Researcher: Our target is the lipocalin-like domain-containing protein from a Marinimicrobia bacterium, and the binder is a 79-residue minibinder.
Target sequence: MRVVNGNWLMVACMLIFWNCVGPEDPIDGLLDDLPAVVNTVDAFTFNLKGNNYSFEEEYTLSMKPDSNSVLTTSLIVTNWSGNDTSRIFMMNSGDTTYSWFQITGNLTYSSIDSLTADAKYYPTKLLFEGIGFSGIMQFSLFKK
Starting design: MKKEEREKIIEKIEKIKDKFYEEIYKELKDELLPKFSKSEINQLINRALFYLLSLGKEDSPAEILEKLKKIMKEKVKKR
How does the starting design sit?

Modeller: Helices 1 and 2 do most of the work, lying across target strands rich in aromatic side chains. From helix 1, the binder's Ile10 and Ile13 rest against the target's Trp100, Arg6 reaches Phe89 and Thr97, and Glu14 forms a salt bridge with Arg87. From helix 2, the binder's Gln43, Leu44, Arg47 and Phe50 cover the target's stretch from Thr97 to Phe101, plus Leu107 and Tyr109. In helix 3, the binder's Lys75 pairs with the target's Asp113.

Researcher: How firm is all this?

Modeller: The structures are modelled and every effect on binding is computed from them, so each is a prediction, not a measurement. A variant replaces the working design only if it scores above it; otherwise the next one starts from the same sequence.

Researcher: Start with p.Leu55Phe, near the end of helix 2. What does Leu55 touch?

Modeller: Nothing on the target steadily. The variant is predicted to be deleterious, so the working design stays. Phe55 does reach the target's Tyr98 and Lys120, but the binder's Arg6 loses its hydrogen bond to Thr97 and Glu14 its salt bridge with Arg87. The larger ring may cost more elsewhere than it gains locally.

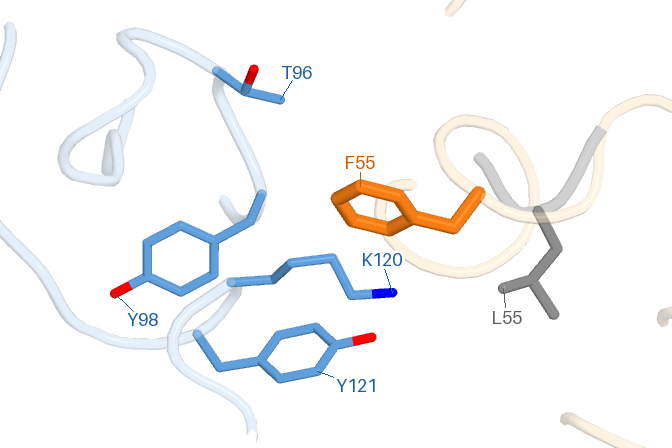
p.Leu55Phe near the target's Thr96, Tyr98, Lys120 and Tyr121, with the old side chain gray, the new one orange and target residues blue. Each close-up shows one of several predicted models, with close polar atoms joined by dashes; the text counts only contacts that most of the models share.

Researcher: And p.Phe50Tyr, in the middle of helix 2?

Modeller: Phe50 lies against the target's Thr97, Tyr98 and Trp100. Predicted affinity decreases sharply with the change, which is dropped. Tyr50 keeps Thr97 and Trp100 but loses Tyr98, and the binder's Arg47 no longer rests on Trp100. The added hydroxyl probably suits this largely hydrophobic spot poorly.

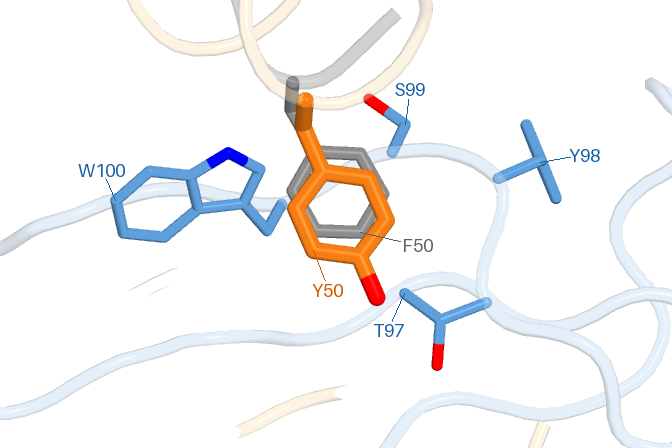
p.Phe50Tyr beside the target's Thr97, Tyr98, Ser99 and Trp100.

Researcher: Next is a triple on helix 2, p.Gln43Phe/p.Leu44His/p.Arg47Met.

Modeller: Those three hold much of the centre. Gln43 lies on the target's Phe101, Leu107 and Tyr109, and its side chain hydrogen-bonds to the backbone of Gln102. Leu44 covers Tyr109, while Arg47 hydrogen-bonds to Ser99, Tyr109 and the backbone of Trp100. The variant is expected to be a far weaker binder, and the working design is unchanged. The model gives no reliable placement, so new contacts can't be read. Losing polar groups at 43 and 47 may contribute, but the three changes can't be separated.

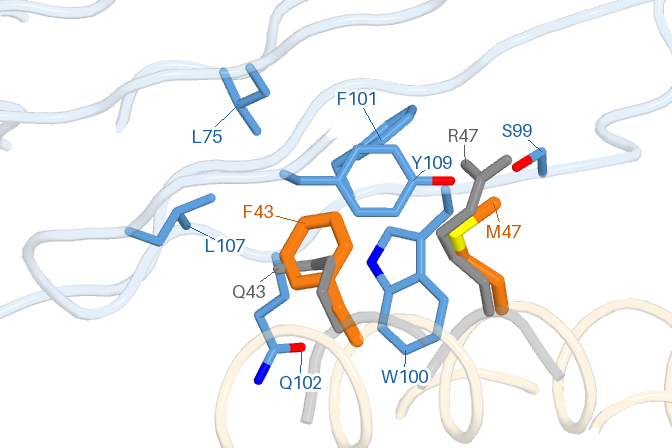
p.Gln43Phe and p.Arg47Met near the target's Trp100, Phe101, Gln102, Leu107 and Tyr109.

Researcher: Then take position 43 alone, with p.Gln43Leu.

Modeller: The same Gln43 contacts are at stake, and the variant scores far below the working design, which stands. Leu43 still touches the target's Phe101 and Tyr109, but its side chain cannot hydrogen-bond to the Gln102 backbone, a likely part of the loss. The binder's Glu14 and Lys17 also lose their polar contacts with Arg87 and Gln102.

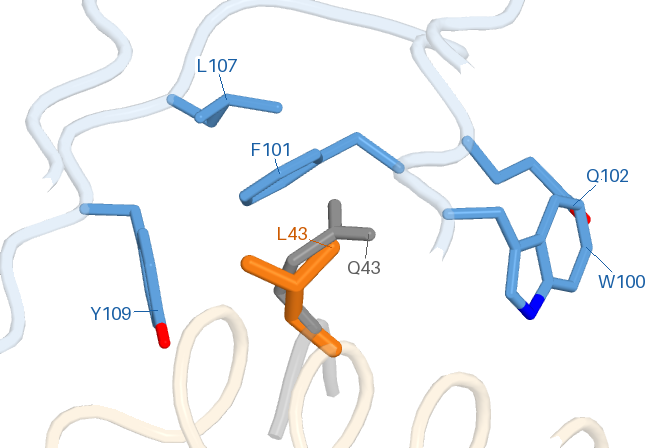
p.Gln43Leu among the target's Trp100, Phe101, Gln102, Leu107 and Tyr109.

Researcher: What about p.Arg6Glu on helix 1?

Modeller: Arg6 rests on the target's Phe89 and Thr97 and hydrogen-bonds to Thr97. The modelled interaction gets much weaker, so Arg6 stays. The new placement is unreliable, and no contact can be claimed for Glu6. Swapping a positive charge for a negative one is a plausible cause, since the binder's nearby Glu7 already sits close to the target's Glu129.

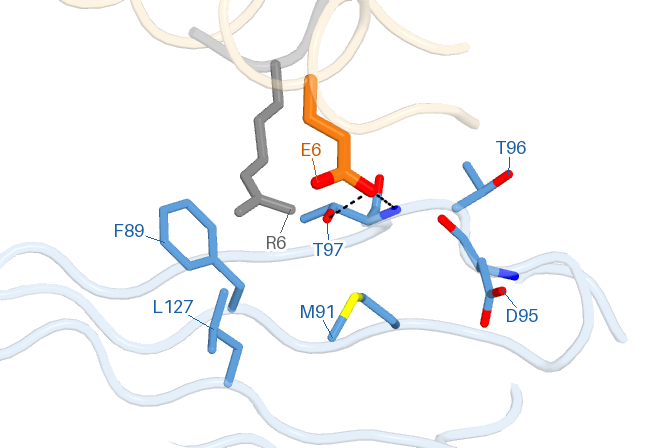
p.Arg6Glu near the target's Phe89, Met91, Asp95, Thr96, Thr97 and Leu127.

Researcher: p.Ile10Leu looks conservative. What does Ile10 do on helix 1?

Modeller: It lies against the target's Arg87, Phe89 and Trp100. Even so, the change is predicted to be strongly deleterious and is not kept. Leu10 touches the same three residues, while the binder's Glu14 loses its salt bridge with Arg87 and Arg47 its contact with Trp100. The two side chains are equal in size but differ in shape, which may be what disturbs the neighbours.

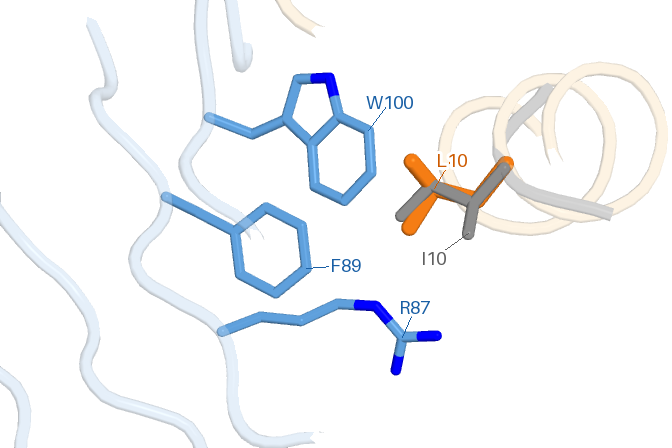
p.Ile10Leu against the target's Arg87, Phe89 and Trp100.

Researcher: And p.Glu40Gln, at the start of helix 2?

Modeller: Glu40 rests on the target's Tyr109. Predicted affinity falls a long way, and the working design keeps Glu40. Yet Gln40 finds a hydrogen bond to the backbone of Thr108 and lies against that residue. The contacts don't explain the drop; the lost negative charge is only a possible factor.

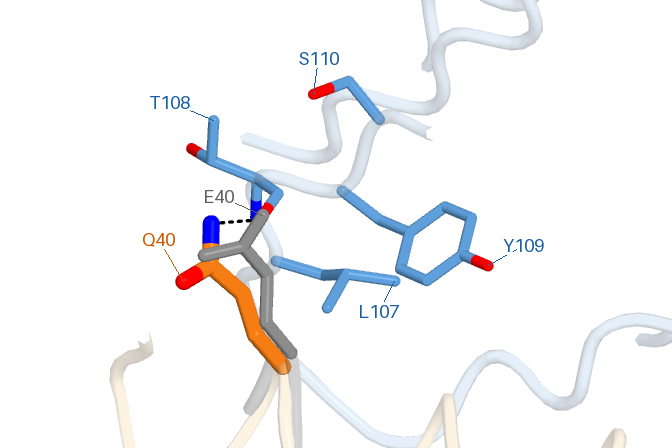
p.Glu40Gln near the target's Leu107, Thr108, Tyr109 and Ser110.

Researcher: Back to 43, with p.Gln43Val.

Modeller: Gln43 still has its hydrogen bond to the target's Gln102 backbone and its contacts with Phe101, Leu107 and Tyr109. The variant is expected to bind much more weakly, so Gln43 remains. No dependable placement emerges for Val43. As with leucine, a nonpolar side chain cannot replace that hydrogen bond.

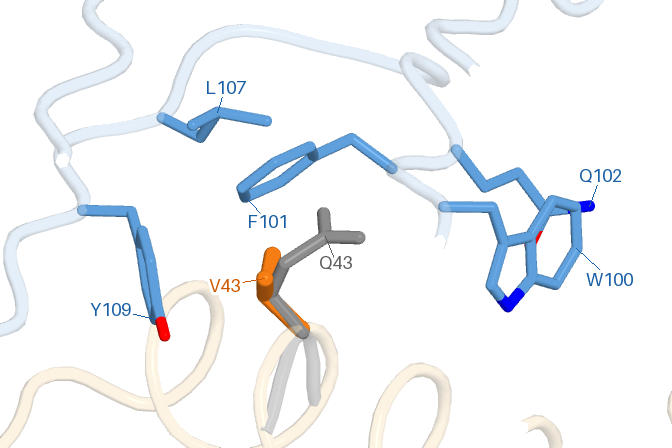
p.Gln43Val near the target's Trp100, Phe101, Gln102, Leu107 and Tyr109.

Researcher: Next door, p.Leu44Ile. What is Leu44 touching?

Modeller: The target's Tyr109. The variant scores above the working design and replaces it, so Ile44 is carried forward. Ile44 rests on the same tyrosine, and the binder's Glu7 is no longer close to the like-charged Glu129. Easing that repulsion could help, though the local contact looks unchanged.

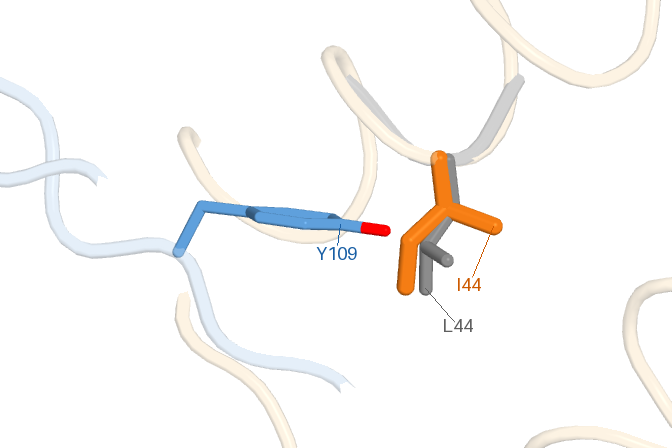
p.Leu44Ile against the target's Tyr109.

Researcher: Now p.Asp18Pro, on helix 1.

Modeller: Asp18 has no steady contact with the target. The change is predicted to be beneficial, and Pro18 joins Ile44 in the working design. Pro18 doesn't touch the target either. Elsewhere, the binder's Glu7 is again near Glu129 and Arg47 loses its contact with Trp100, so the contacts don't explain the gain.

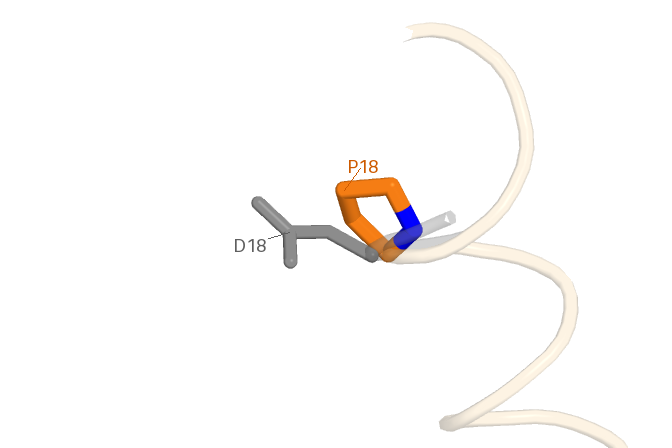
p.Asp18Pro, with no target residue close enough to be drawn.

Researcher: Another triple, p.Met1Asn/p.Glu40Ser/p.Ile44Trp?

Modeller: Met1's backbone hydrogen-bonds to the target's Thr96 and Thr97. Glu40 now lies on Thr108 and Tyr109 and hydrogen-bonds to the Ser110 backbone, while Ile44 covers Tyr109. The modelled interaction gets far weaker, and all three changes are dropped. Asn1 has no steady contact, Ser40 only grazes its old partners, and Trp44 still meets Tyr109. Serine's shorter side chain fits the weaker contact at 40, but the blame can't be divided.

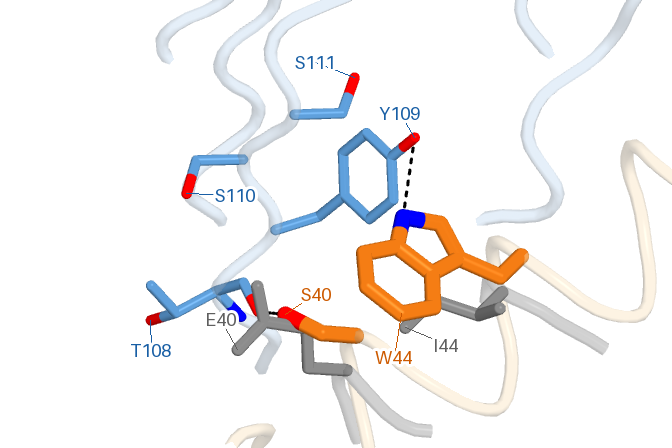
p.Glu40Ser and p.Ile44Trp near the target's Thr108, Tyr109, Ser110 and Ser111.

Researcher: What of p.Ser54Ala, late in helix 2?

Modeller: Ser54 merely grazes the target's Lys120. Even so, the variant is predicted to be strongly deleterious, and Ser54 stays. Ala54 only brushes Thr97, while the binder's Lys2 loses its hydrogen bond to the Gly94 backbone. Alanine removes a polar hydroxyl, but such slight contacts hardly account for so large a drop.

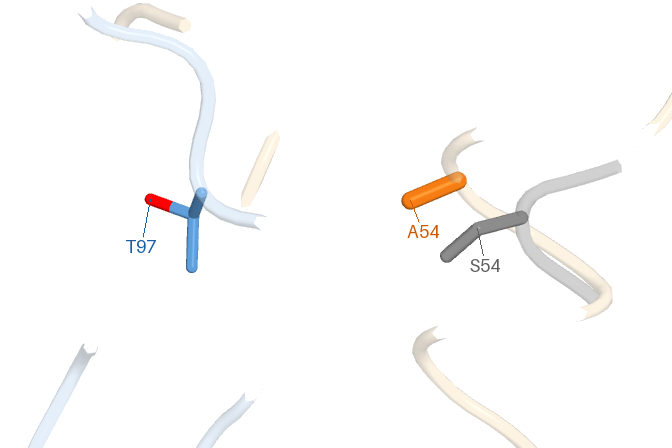
p.Ser54Ala beside the target's Thr97.

Researcher: And p.Lys57Pro, in the loop after helix 2?

Modeller: Lys57 makes no steady contact with the target. Predicted affinity decreases sharply, so the change is rejected. Pro57 makes none either, but the binder's Glu40 loses both Tyr109 and its hydrogen bond to the Ser110 backbone. Those losses fit the result, though how a change at 57 causes them is unclear.

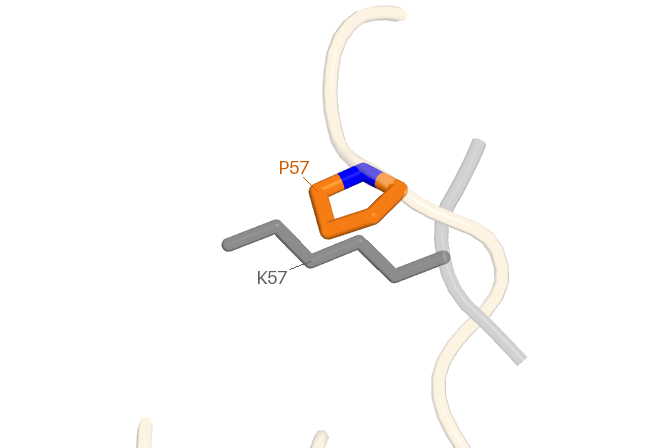
p.Lys57Pro, with no target residue near enough to be drawn.

Researcher: Consider p.Ser39Ala/p.Ser54His/p.Lys78Arg, across helices 2 and 3.

Modeller: Ser39 rests on the target's Leu107, Ser54 grazes Lys120, and Lys78's side chain hydrogen-bonds to the backbone of Ile112. The variant scores far below the working design, which is kept. Ala39 has only faint contact with Asn106 and Leu107, His54 lies against Thr96, and Arg78 touches nothing steadily. The binder's Arg6 also loses its hydrogen bond to Thr97. Fewer polar contacts may matter, but no single change can be blamed.

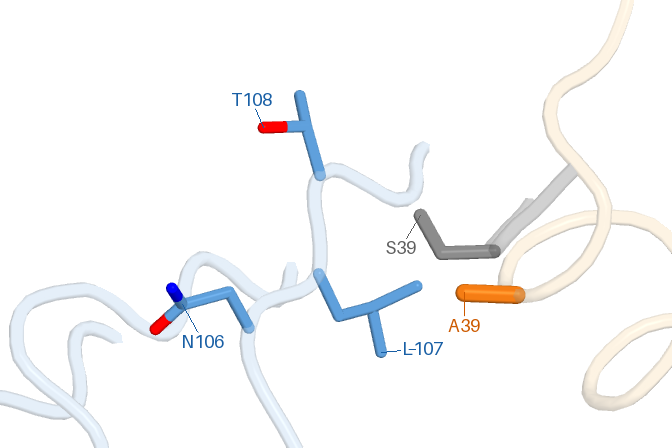
p.Ser39Ala near the target's Asn106, Leu107 and Thr108.

Researcher: Then p.Met1Gln/p.Arg6Phe/p.Ile44Val?

Modeller: Met1 holds Thr96 and Thr97 through its backbone, Arg6 touches Phe89 and Thr97, and Ile44 covers Tyr109, all on the target. This is expected to be a much weaker binder, and nothing is carried over. The placement can't be trusted, so new contacts stay unknown. Phe6 does lack arginine's charge and hydrogen-bonding ability, a possible factor among three.

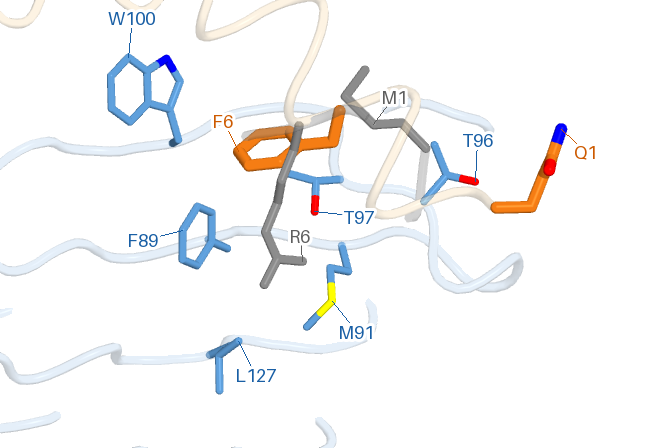
p.Arg6Phe and p.Met1Gln near the target's Phe89, Met91, Thr96, Thr97, Trp100 and Leu127.

Researcher: Position 50 again, now p.Phe50Met.

Modeller: In the working design Phe50 lies on the target's Thr97, Tyr98, Ser99 and Trp100. The variant is predicted to be deleterious, so Phe50 stays for now. Met50 touches the same four residues, but the binder's Ser39 loses Leu107 and Lys2 its hydrogen bond to the Gly94 backbone. Losing the aromatic ring may matter, though the local contacts don't show it.

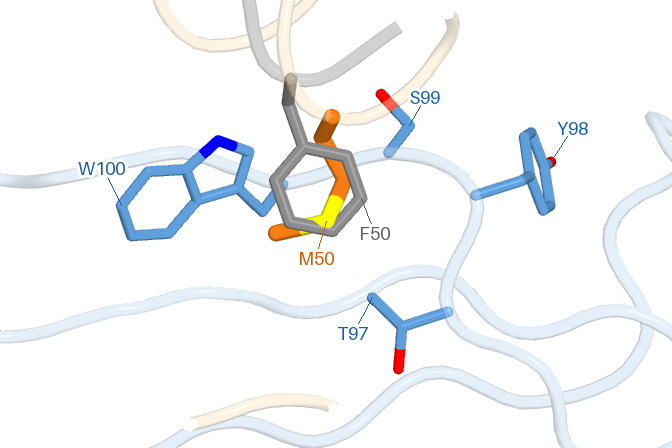
p.Phe50Met against the target's Thr97, Tyr98, Ser99 and Trp100.

Researcher: And the same change in company, p.Pro34Ala/p.Phe50Met/p.Tyr51Ser?

Modeller: Pro34, at the end of helix 1, has no steady target contact. Phe50 has the four just named, and Tyr51 rests on the target's Tyr121. Here predicted affinity increases, and all three changes enter the working design. Ala34 still touches nothing, Met50 keeps its four partners, and Ser51 trades Tyr121 for a backbone-to-backbone hydrogen bond with Tyr98. Since Met50 alone scores lower, the gain depends on its companions, but which one matters is unresolved.

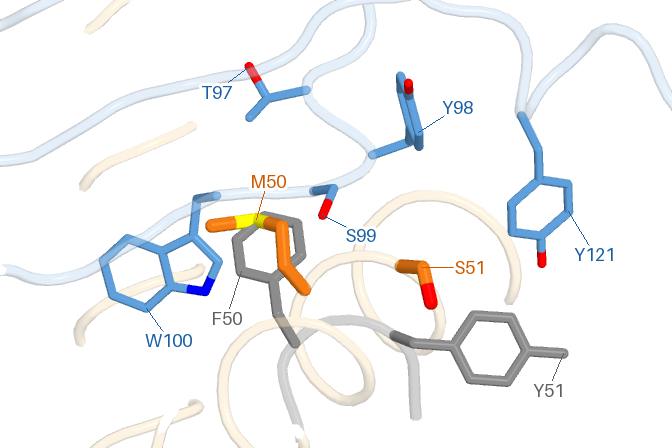
p.Phe50Met and p.Tyr51Ser near the target's Thr97, Tyr98, Ser99, Trp100 and Tyr121.

Researcher: What does p.Glu14Asp/p.Arg47Gln/p.Leu55Phe do?

Modeller: Glu14 now just grazes the target's Gln102. Arg47 hydrogen-bonds to Ser99 and Tyr109 and lies on Phe101 and Tyr109, and Leu55 meets Tyr98, Lys120 and Tyr121. The combination is predicted to be roughly neutral, so the working design stands. Asp14 has no steady contact, Gln47 hydrogen-bonds to Tyr109 and the Trp100 backbone, and Phe55 adds Thr96. Against that, the binder's Ile44 loses Tyr109 and Ser51 its hydrogen bond with Tyr98. Gains and losses may simply offset.

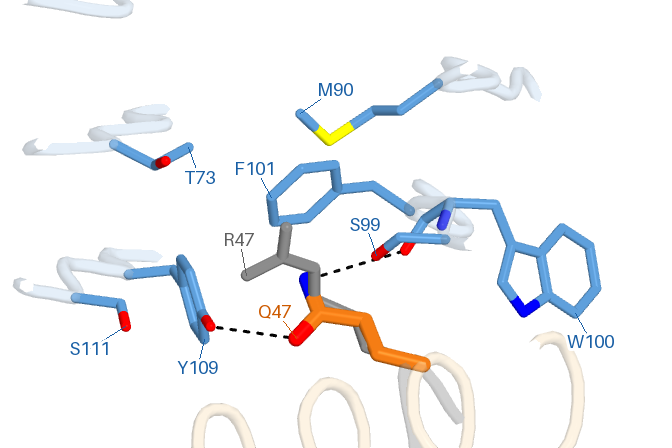
p.Arg47Gln near the target's Thr73, Met90, Ser99, Trp100, Phe101, Tyr109 and Ser111.

Researcher: So which design comes out best overall?

Modeller: The working design carrying p.Asp18Pro/p.Pro34Ala/p.Leu44Ile/p.Phe50Met/p.Tyr51Ser, predicted to be a far stronger binder than the start.
Final design: MKKEEREKIIEKIEKIKPKFYEEIYKELKDELLAKFSKSEINQIINRALMSLLSLGKEDSPAEILEKLKKIMKEKVKKR

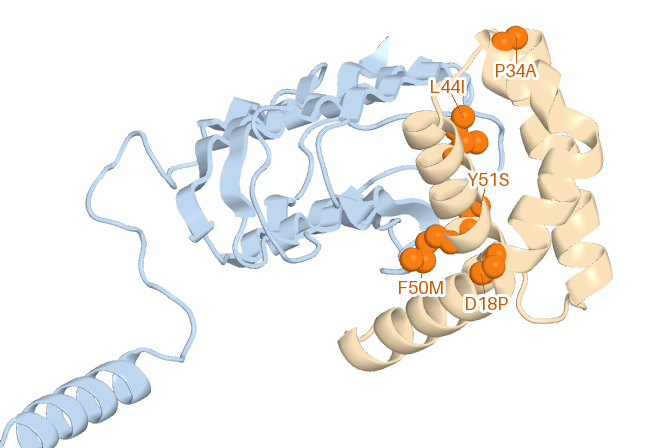
The whole final complex, target pale blue and binder pale orange, with the side chains that differ from the start as orange spheres.

Researcher: What does this target want from a binder?

Modeller: The predictions favor two helices laid over its aromatic strands, with polar side chains placed among the greasy ones. On the binder, position 43 needs glutamine's polar reach to the target's Gln102 backbone; leucine and valine each fail there alone. Position 10 favors isoleucine over leucine, against Phe89 and Trp100. Position 44 also favors isoleucine, over Tyr109; tryptophan and valine appear only in losing combinations.

Position 6 favors arginine by Phe89 and Thr97: glutamate fails alone, phenylalanine only in company. Position 40 favors glutamate over glutamine, for reasons the contacts leave open. Position 50 wants a nonpolar side chain against Thr97 to Trp100. Tyrosine is poor there, and methionine pays off only alongside Ala34 and Ser51. Position 54 favors serine over alanine, and in the final model it hydrogen-bonds to the Thr97 backbone.

Researcher: And what should be avoided?

Modeller: Avoid trading polar side chains for greasy ones at 43, and don't assume a close relative is safe, as position 10 shows. Don't ignore residues far from the target either: proline is favored at 18 and disfavored at 57, though neither touches it. Finally, a change can depend on its background, so Met50 is best judged together with its neighbours.